# Fitting a nanobody to a putative DnaA homologue

The surface this nanobody covers centres on a helix, the loop that leaves it and the strand that follows. Together they offer hydrophobic side chains to lean on and exposed backbone to hydrogen bond with. They belong to a putative DnaA homologue from Ichthyocystis.

Target sequence: MQQSILDISTGCKLTLGNFFVGQNKELVESINNIRGESFSSLGLYLFGAPGCGRTHLLLASIQGVSNTAYIDAVKDKHLRTKIGSSNIIAIDNIDRLSPGGQIKLFNWFNRASQQRIRFILSGNKAPLFMRLREDLRTRVATLLAFPVHPLSDDQKVEVVKKYAQDRGINLKESTVIYLLNHVDRNLSNLIDWLNRLDHLSLSKKKNITAHFVRAAIESQKSQDVVD

Starting nanobody: DVQLVESGGGLVQAGGSLGLSCAASGTIIRIFSMGWYRQAPGKQREMVATSYSDGAAYYADSAKGRFTISRDNAKNTVYLQMNSLKPEDTAVYYCNYLAKTSSGVYRNYWGQGTQVTVSS

Backbone model:
């Protein structure tokens, strides 16, 4: 089976996050604090639109921390994953939990103080606006809640330019804007395209112009296989 | 099941260099990060360097400019080149992967540790 080692790293493409930690500085500081100050708060709740970096931040929050578990509610809407003796439980996309999954999470909240469990949760809306059971929504509202700030299109242009500059990729702003207008504007997708364009530019010994970008996008469309 | 094995530790004089490596065995579906941590006697384990799949690398302040993390994705191996070693670098060095395996869940995996001792 060709898939015994699959798809290393593609879900973690926020390579410029450290340059933009400042927009999420309080959030990053709170993640560091909750790891070390476990008895003062039950946890964090991150909210924002899909693709804003919530999954990256959840995985980053448990990196190198003992007794942790990560659950994606999209893939485990009933919370069937066993958490064992985990002290930090990261649950992505809690807005996608089934009614049974919501009851289970509520029960985990009830036991959290006694069992020294802390939560790092993500969802699509601020706690008061979530479409969840009232008892669970009230519990989530007791967590430190942070919006994950999406970048404006102007900020995305700045990030892509900085990324290119740091890697020696020659790009004019007009070419960056062209890219934004012709592919998914998700920052991770933009960075993936930039890396692809850099590789193509080096192999073909051509500058990355808007025309070059257009040709690369058209070529990718003809080679894509929908799974 | 995934096992991580560190190698390359040892005794070195201050100012010297050591290279550490950490190879993963078993089936890994997706890696979030590969990194190096260390624990000196009587201290808590601390991050030294972390490598993400996109090539980004992050270092503790104490390691910046002296240590270089690198990776070989084909071998699922992470390296730490340590230069200009100081006695305060003496510690057990652990590799860590945050990775998704056949279980389908992301977990932290740790190596057994390798001792680095820097004599003055």
């Amino acid at each position: 089976m060709q898939q015994s080692i699959l798809d290393i790293s593609t879900g973690c493409k926020l390579t410029l996050g450290n340059f933009f930690v400042g927009q999420n500085k309080e959030l990053v500081e709170s993640i560091n604090n909750i790891r070390g100050e476990s008895f003062s708060s039950l946890g964090l709740y991150l909210f924002g639109a899909p693709g804003c970096g919530r999954t990256h931040l959840l995985l980053a929050s448990i990196q190198g921390v003992s007794n942790t578990a990560y659950i994606d509610a999209v893939k485990d809407k009933h919370l069937r994953t066993k958490i064992g003796s985990s002290n930090i439980i990261a649950i992505d996309n809690i807005d996608r939990l089934s009614p049974g999954g919501q009851i289970k999470l509520f029960n985990w909240f009830n036991r959290a103080s006694q069992q020294r469990i802390r939560f790092i949760l993500s969802g699509n809306k601020a706690p008061l606006f979530m479409r969840l059971r009232e008892d669970l929504r009230t519990r989530v509202a007791t967590l430190l809640a942070f919006p994950v700030h999406p970048l404006s299109d102007d900020q995305k242009v700045e990030v892509v330019k900085k990324y290119a500059q740091d890697r020696g990729i020659n790009l004019k702003e007009s070419t960056v804007i062209y890219l934004l207008n012709h592919v998914d504007r998700n920052l991770s997708n933009l960075i993936d395209w930039l890396n692809r364009l850099d590789h193509l530019s080096l192999s073909k010994k051509k500058n990355i112009t808007a025309h070059f970008v257009r040709a690369a996008i058209e070529s990718q469309k003809s080679q894509d296989v929908v799974d | 099941d995934v096992q991580l094995v560190e190698s390359g530790g040892g005794l070195v004089q201050a100012g010297g260099s050591l290279g550490l490596s950490c190879a993963a065995s078993g089936t890994i579906i997706r890696i979030f990060s590969m990194g190096w941590y260390r624990q000196a006697p009587g201290k808590q384990r601390e991050m030294v360097a972390t490598s993400y799949s996109d090539g980004a690398a992050y270092y503790a302040d104490s390691a910046k400019g002296r240590f270089t993390i690198s990776r070989d994705n084909a071998k699922n191996t992470v390296y730490l080149q340590m230069n200009s070693l100081k006695p305060e670098d003496t510690a057990v060095y652990y590799c860590n992967y945050l990775a998704k395996t056949s279980s389908g869940v992301y977990r932290n995996y740790w190596g057994q540790g390798t001792q680095v001792t820097v004599s003055s």

Nothing here comes from measurement: every structure and every effect on binding is predicted. Each design alters the best one so far, called the parent. Residues are numbered sequentially along each chain, without an antibody numbering scheme.

## The central helix and its loop

With the starting nanobody as the baseline, F32V in CDR1 sharply lowers predicted affinity. The phenylalanine rests against H56, L59 and A60 on the target's helix, and with valine the binder has no reliable placement. A short, branched side chain probably cannot cover the same patch.

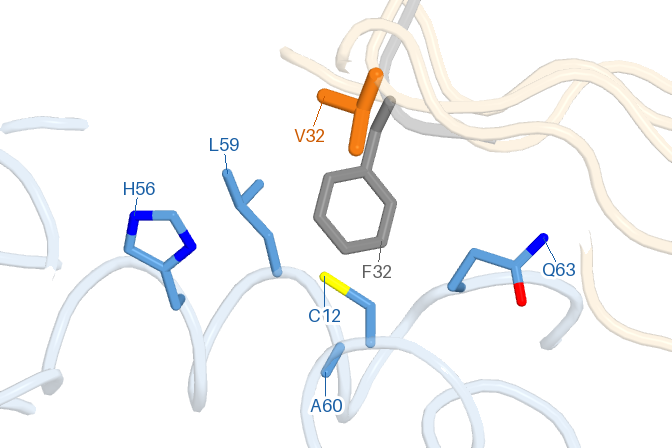
F32V beside target H56, L59 and A60, with the old side chain in gray, the new one in orange and target residues in blue. Here and below, any dashes link polar atoms that lie close in one sampled model; the description keeps to bonds found in a majority of the models.

Were the binder to take on F32Y and, in CDR3, N108R, the expected result would be a large loss of binding. The parent's N108 lies against target G64 and hydrogen bonds to T68 and the backbone of I62, G64 and V65. No convincing complex emerges for the variant. Arginine may be too long for that niche, though the added hydroxyl at position 32 could also be responsible.

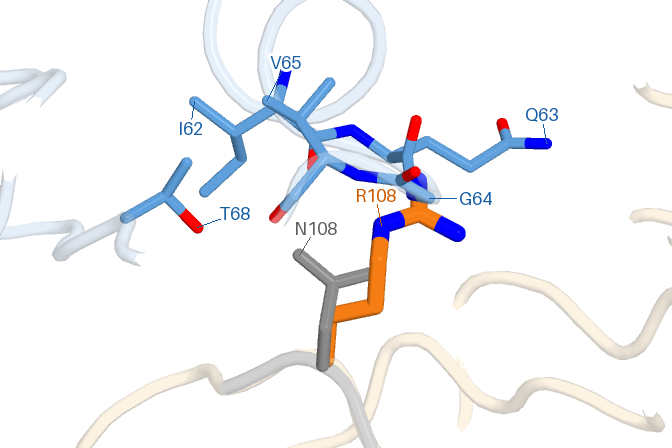
N108R laid onto the parent's pose, near target I62, G64, V65 and T68.

Bearing N108Y alone, the binder is predicted to bind far less strongly, and its position becomes uncertain. This time the loss belongs to position 108. Asparagine's compact amide both donates and accepts hydrogen bonds, in an arrangement that a bulky ring seems unable to reproduce.

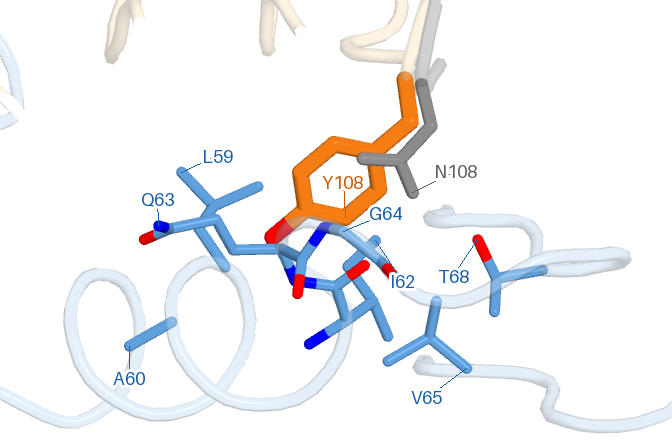
N108Y laid onto the parent's pose, beside target I62 through V65 and T68.

With T27Q and N108L in place, modelled binding is much weaker than for the parent, and no dependable pose appears. The binder's T27, in CDR1, has no lasting contact, so suspicion falls on leucine, which is close to asparagine in size but has no side-chain hydrogen bonding.

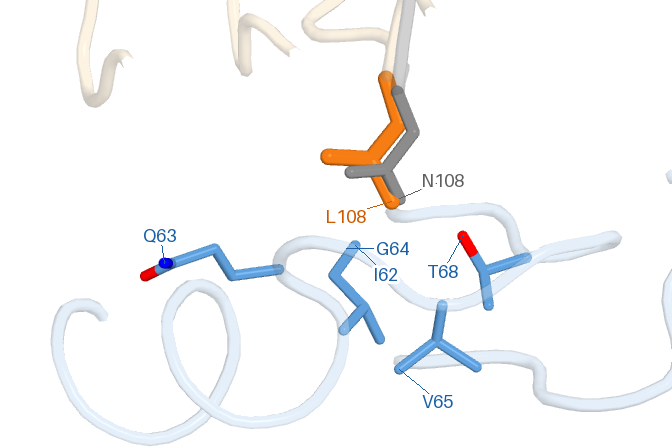
N108L overlaid on the parent's pose, with target I62, G64, V65 and T68.

Relative to the parent, I28V with N108I greatly lowers computed affinity, again leaving the placement unresolved. The binder's I28, also in CDR1, does not consistently reach the target. The changes are not separated, but a hydrocarbon at 108 would plausibly leave the target loop's polar groups without a partner. The starting nanobody remains the parent.

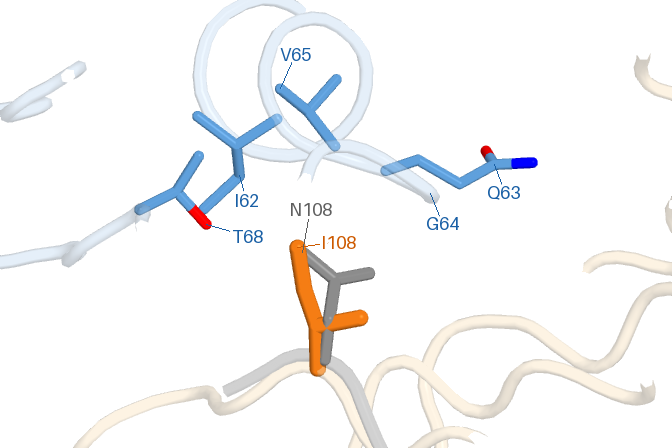
N108I overlaid on the parent's pose, facing target I62 through V65 and T68.

## CDR2 and the neighbouring helices

Were the binder to adopt D54N and G55N in CDR2, the predicted result would be an improvement in binding. Beforehand, D54 makes a backbone hydrogen bond to target R167, which G55 only grazes. Afterwards the pose shifts: N54 brushes target S188, I191, D192 and N195, while N55 lightly meets Y163, D192 and N195. Removing a negative charge may ease the approach to acidic D192, although neither change can be credited alone. Both carry forward into the new parent.

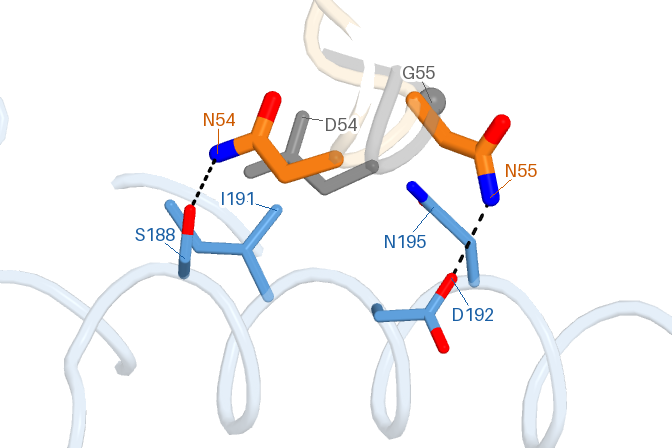
D54N and G55N, with the old binder laid onto the new pose beside target S188, I191, D192 and N195.

Carrying N54R and N96Y, the binder is expected to bind much less strongly. Both asparagines make only glancing contact, N54 with the target helix around I191 and N96, in CDR3, with target Q63 and G64. The variant has no trustworthy pose, perhaps because these sites lack room for larger side chains.

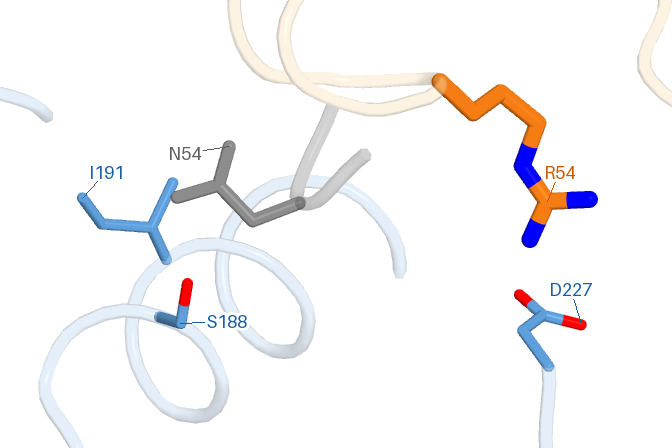
N54R laid onto the parent's pose, near target S188, I191 and D227.

With N55F and Y106D in place, predicted binding is far weaker than for the parent, with no well-defined complex. The binder's Y106, in CDR3, normally lies against target L59 and Y70, so aspartate puts a charge where a ring covers hydrophobic surface. Phenylalanine at 55 may also suit the target's polar D192 and N195 poorly.

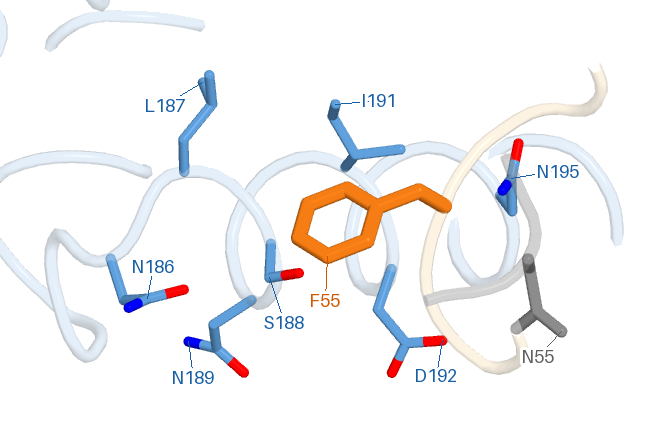
N55F laid onto the parent's pose, near target S188, I191, D192 and N195.

Against the same parent, F32P with Y59Q steeply lowers modelled affinity and leaves the binder's position in doubt. Its Y59, in CDR2, has no stable contact. The likelier cause is proline, which removes the ring from target H56, L59 and A60 and constrains the CDR1 backbone.

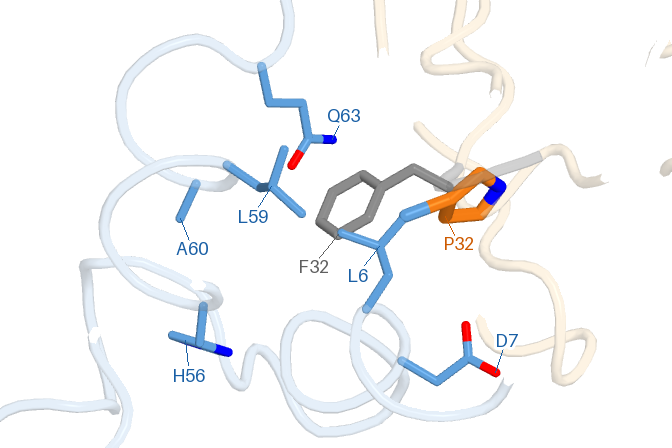
F32P with target H56, L59, A60 and Q63.

## CDR3, the strand and the helix beside it

Were the binder to take on K100E in CDR3, the computed result would be a large improvement in binding. K100 has no steady partner in the parent, and in the starting design it sits near target K75, another positive charge. Glutamate forms a salt bridge with that lysine.

Other contacts appear too: binder G104 pairs backbone to backbone with target D72, binder V105 meets target T81, and binder Y58 rests on target Y163. The charge reversal probably helps seat the whole loop. E100 joins N54 and N55 in the new parent.

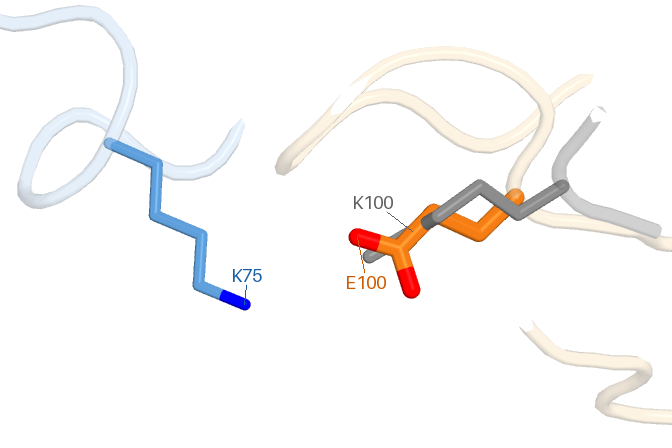
K100E beside target K75.

Bearing Y58P and Y106W, the binder is predicted to bind with about unchanged strength, so the parent stays. Tryptophan preserves the packing on target L59 and Y70 and the backbone hydrogen bond with Y70, suggesting that another aromatic ring can serve. Proline, in CDR2, trades target I5 and Y163 for T10. The binder's E100 salt bridge and its N54 contact with target I191 both disappear, and the contacts do not explain why that costs so little.

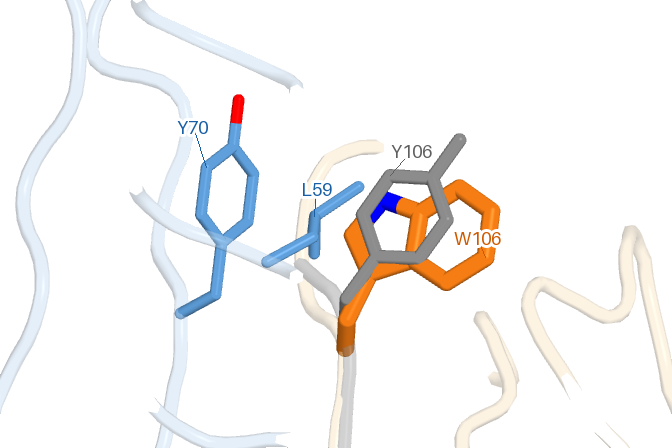
Y106W against target L59 and Y70.

With F32L in place, modelled binding is about the same as for the parent, and the change is not kept. Leucine holds on to target L59 but loses H56. Elsewhere, binder S33 switches from packing against target Q63 to hydrogen bonding with it, while Y37 loses its own bond to Q63. Binder R107 gains target A69, and N54 leaves target I191. Leucine reaches further than valine, apparently far enough to stand in for the ring.

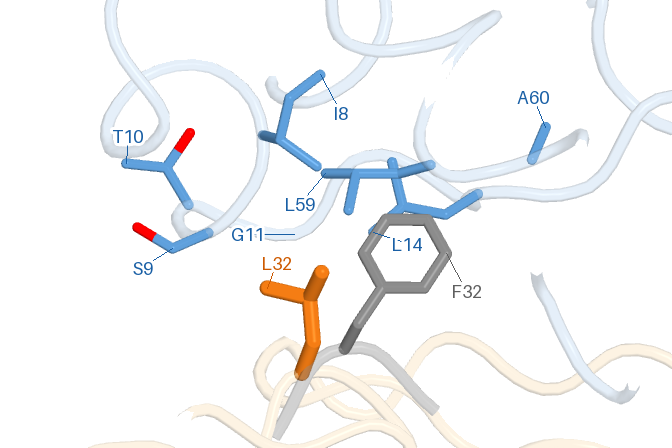
F32L near target T10, L14, L59 and A60.

Taking the parent as the baseline, G104Q in CDR3 greatly lowers predicted affinity. The backbone hydrogen bond with target D72 vanishes, glutamine merely skims target K75, and binder N54 loses target I191. Glycine may permit a backbone shape or a close approach that a side chain hinders.

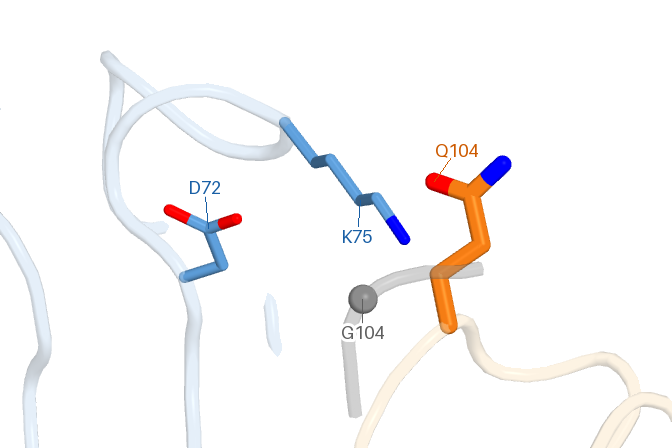
G104Q beside target D72 and K75.

Were the binder to adopt L98I in CDR3, the expected result would be a loss of binding. Leucine nestles against target L59, I62 and Q63; isoleucine misses L59, and the pose shifts. Around target Q63, binder S33 swaps packing for a hydrogen bond, Y52 gains packing and Y37 loses its hydrogen bond. The two side chains are equal in size, so the branch position seems to matter.

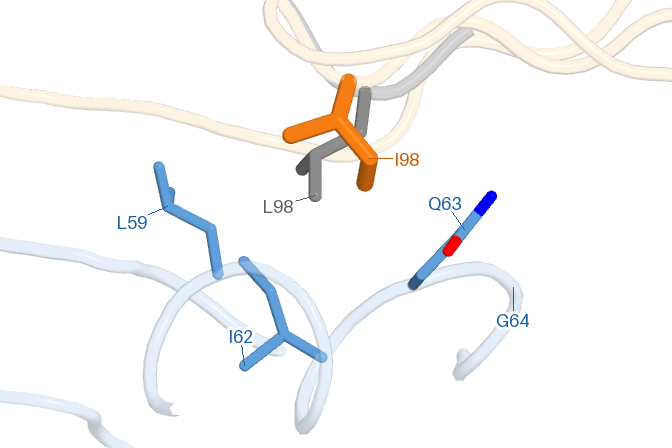
L98I among target L59, I62, Q63 and G64.

Carrying A57E and Y106P, the binder is predicted to bind far less strongly, and no clear pose emerges. Proline has neither the ring that covers target L59 and Y70 nor a backbone NH for pairing with the strand. The binder's A57, in CDR2, makes a backbone hydrogen bond to target R167, which glutamate might disturb despite its complementary charge.

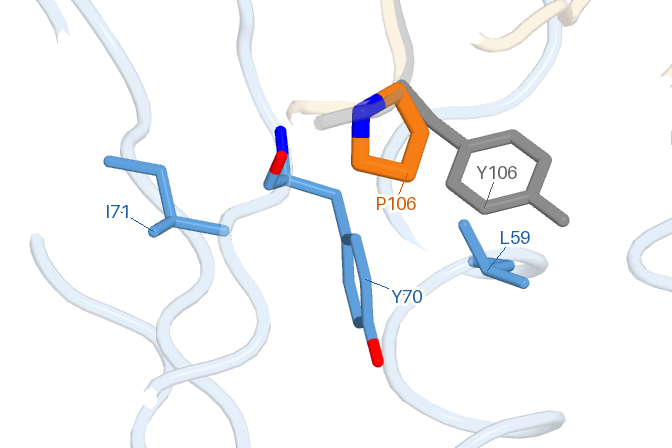
Y106P laid onto the parent's pose, beside target L59, Y70 and I71.

With F32V and G104L in place, computed binding is weaker than for the parent. The pose shifts, and valine meets target I5 instead of H56 and L59. Leucine gives up the bond to target D72 for faint contact with Y70, K75 and T81. The binder also loses its E100 salt bridge and its N54 contact with target I191.

In return, binder K64 forms a salt bridge with target D166, S33 hydrogen bonds to target Q63, and V105 reaches target A69. These gains may be why the drop is milder than for F32V alone, though that design has a different parent.

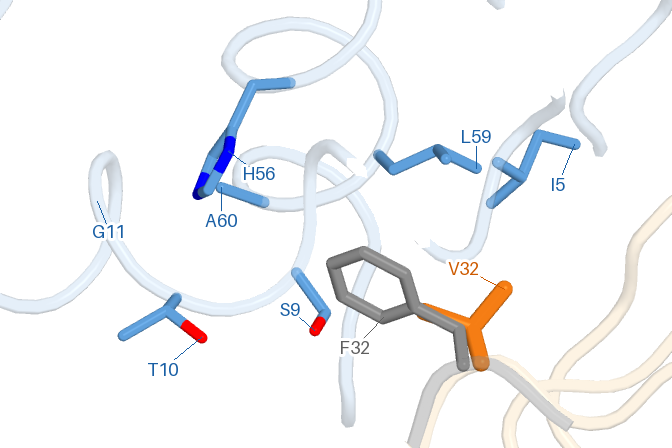
F32V with target I5, T10, H56, L59 and A60.

## What this surface asks of a binder

The best design overall carries D54N, G55N and K100E. It is predicted to bind far better than the starting nanobody, with a confidently modelled interface.

Final nanobody: DVQLVESGGGLVQAGGSLGLSCAASGTIIRIFSMGWYRQAPGKQREMVATSYSNNAAYYADSAKGRFTISRDNAKNTVYLQMNSLKPEDTAVYYCNYLAETSSGVYRNYWGQGTQVTVSS

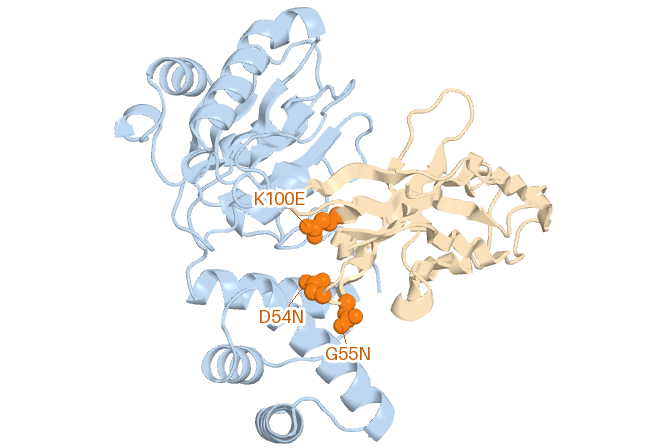
The final complex, with the target in pale blue, the binder in pale orange and the side chains of D54N, G55N and K100E as orange spheres.

The predictions favor hydrophobic cover around target L59: phenylalanine or leucine at binder position 32, leucine at 98 and an aromatic ring at 106. At 108 they favor asparagine, whose small amide matches the target's loop backbone and T68, while framework residues Y37 and W110 lie against target G64.

Around that core, they favor glutamate at 100, facing target K75, and glycine at 104, pairing with the backbone of target D72. Neutral amides at 54 and 55, introduced together, suit the target helix bearing D192 and N195.

The changes to avoid, by these predictions, are valine at 32, isoleucine at 98, bulky or hydrophobic replacements at 108 and large side chains at 104. Proline at 32 or 106 and aspartate at 106 also look unfavorable, although each appears only alongside another change.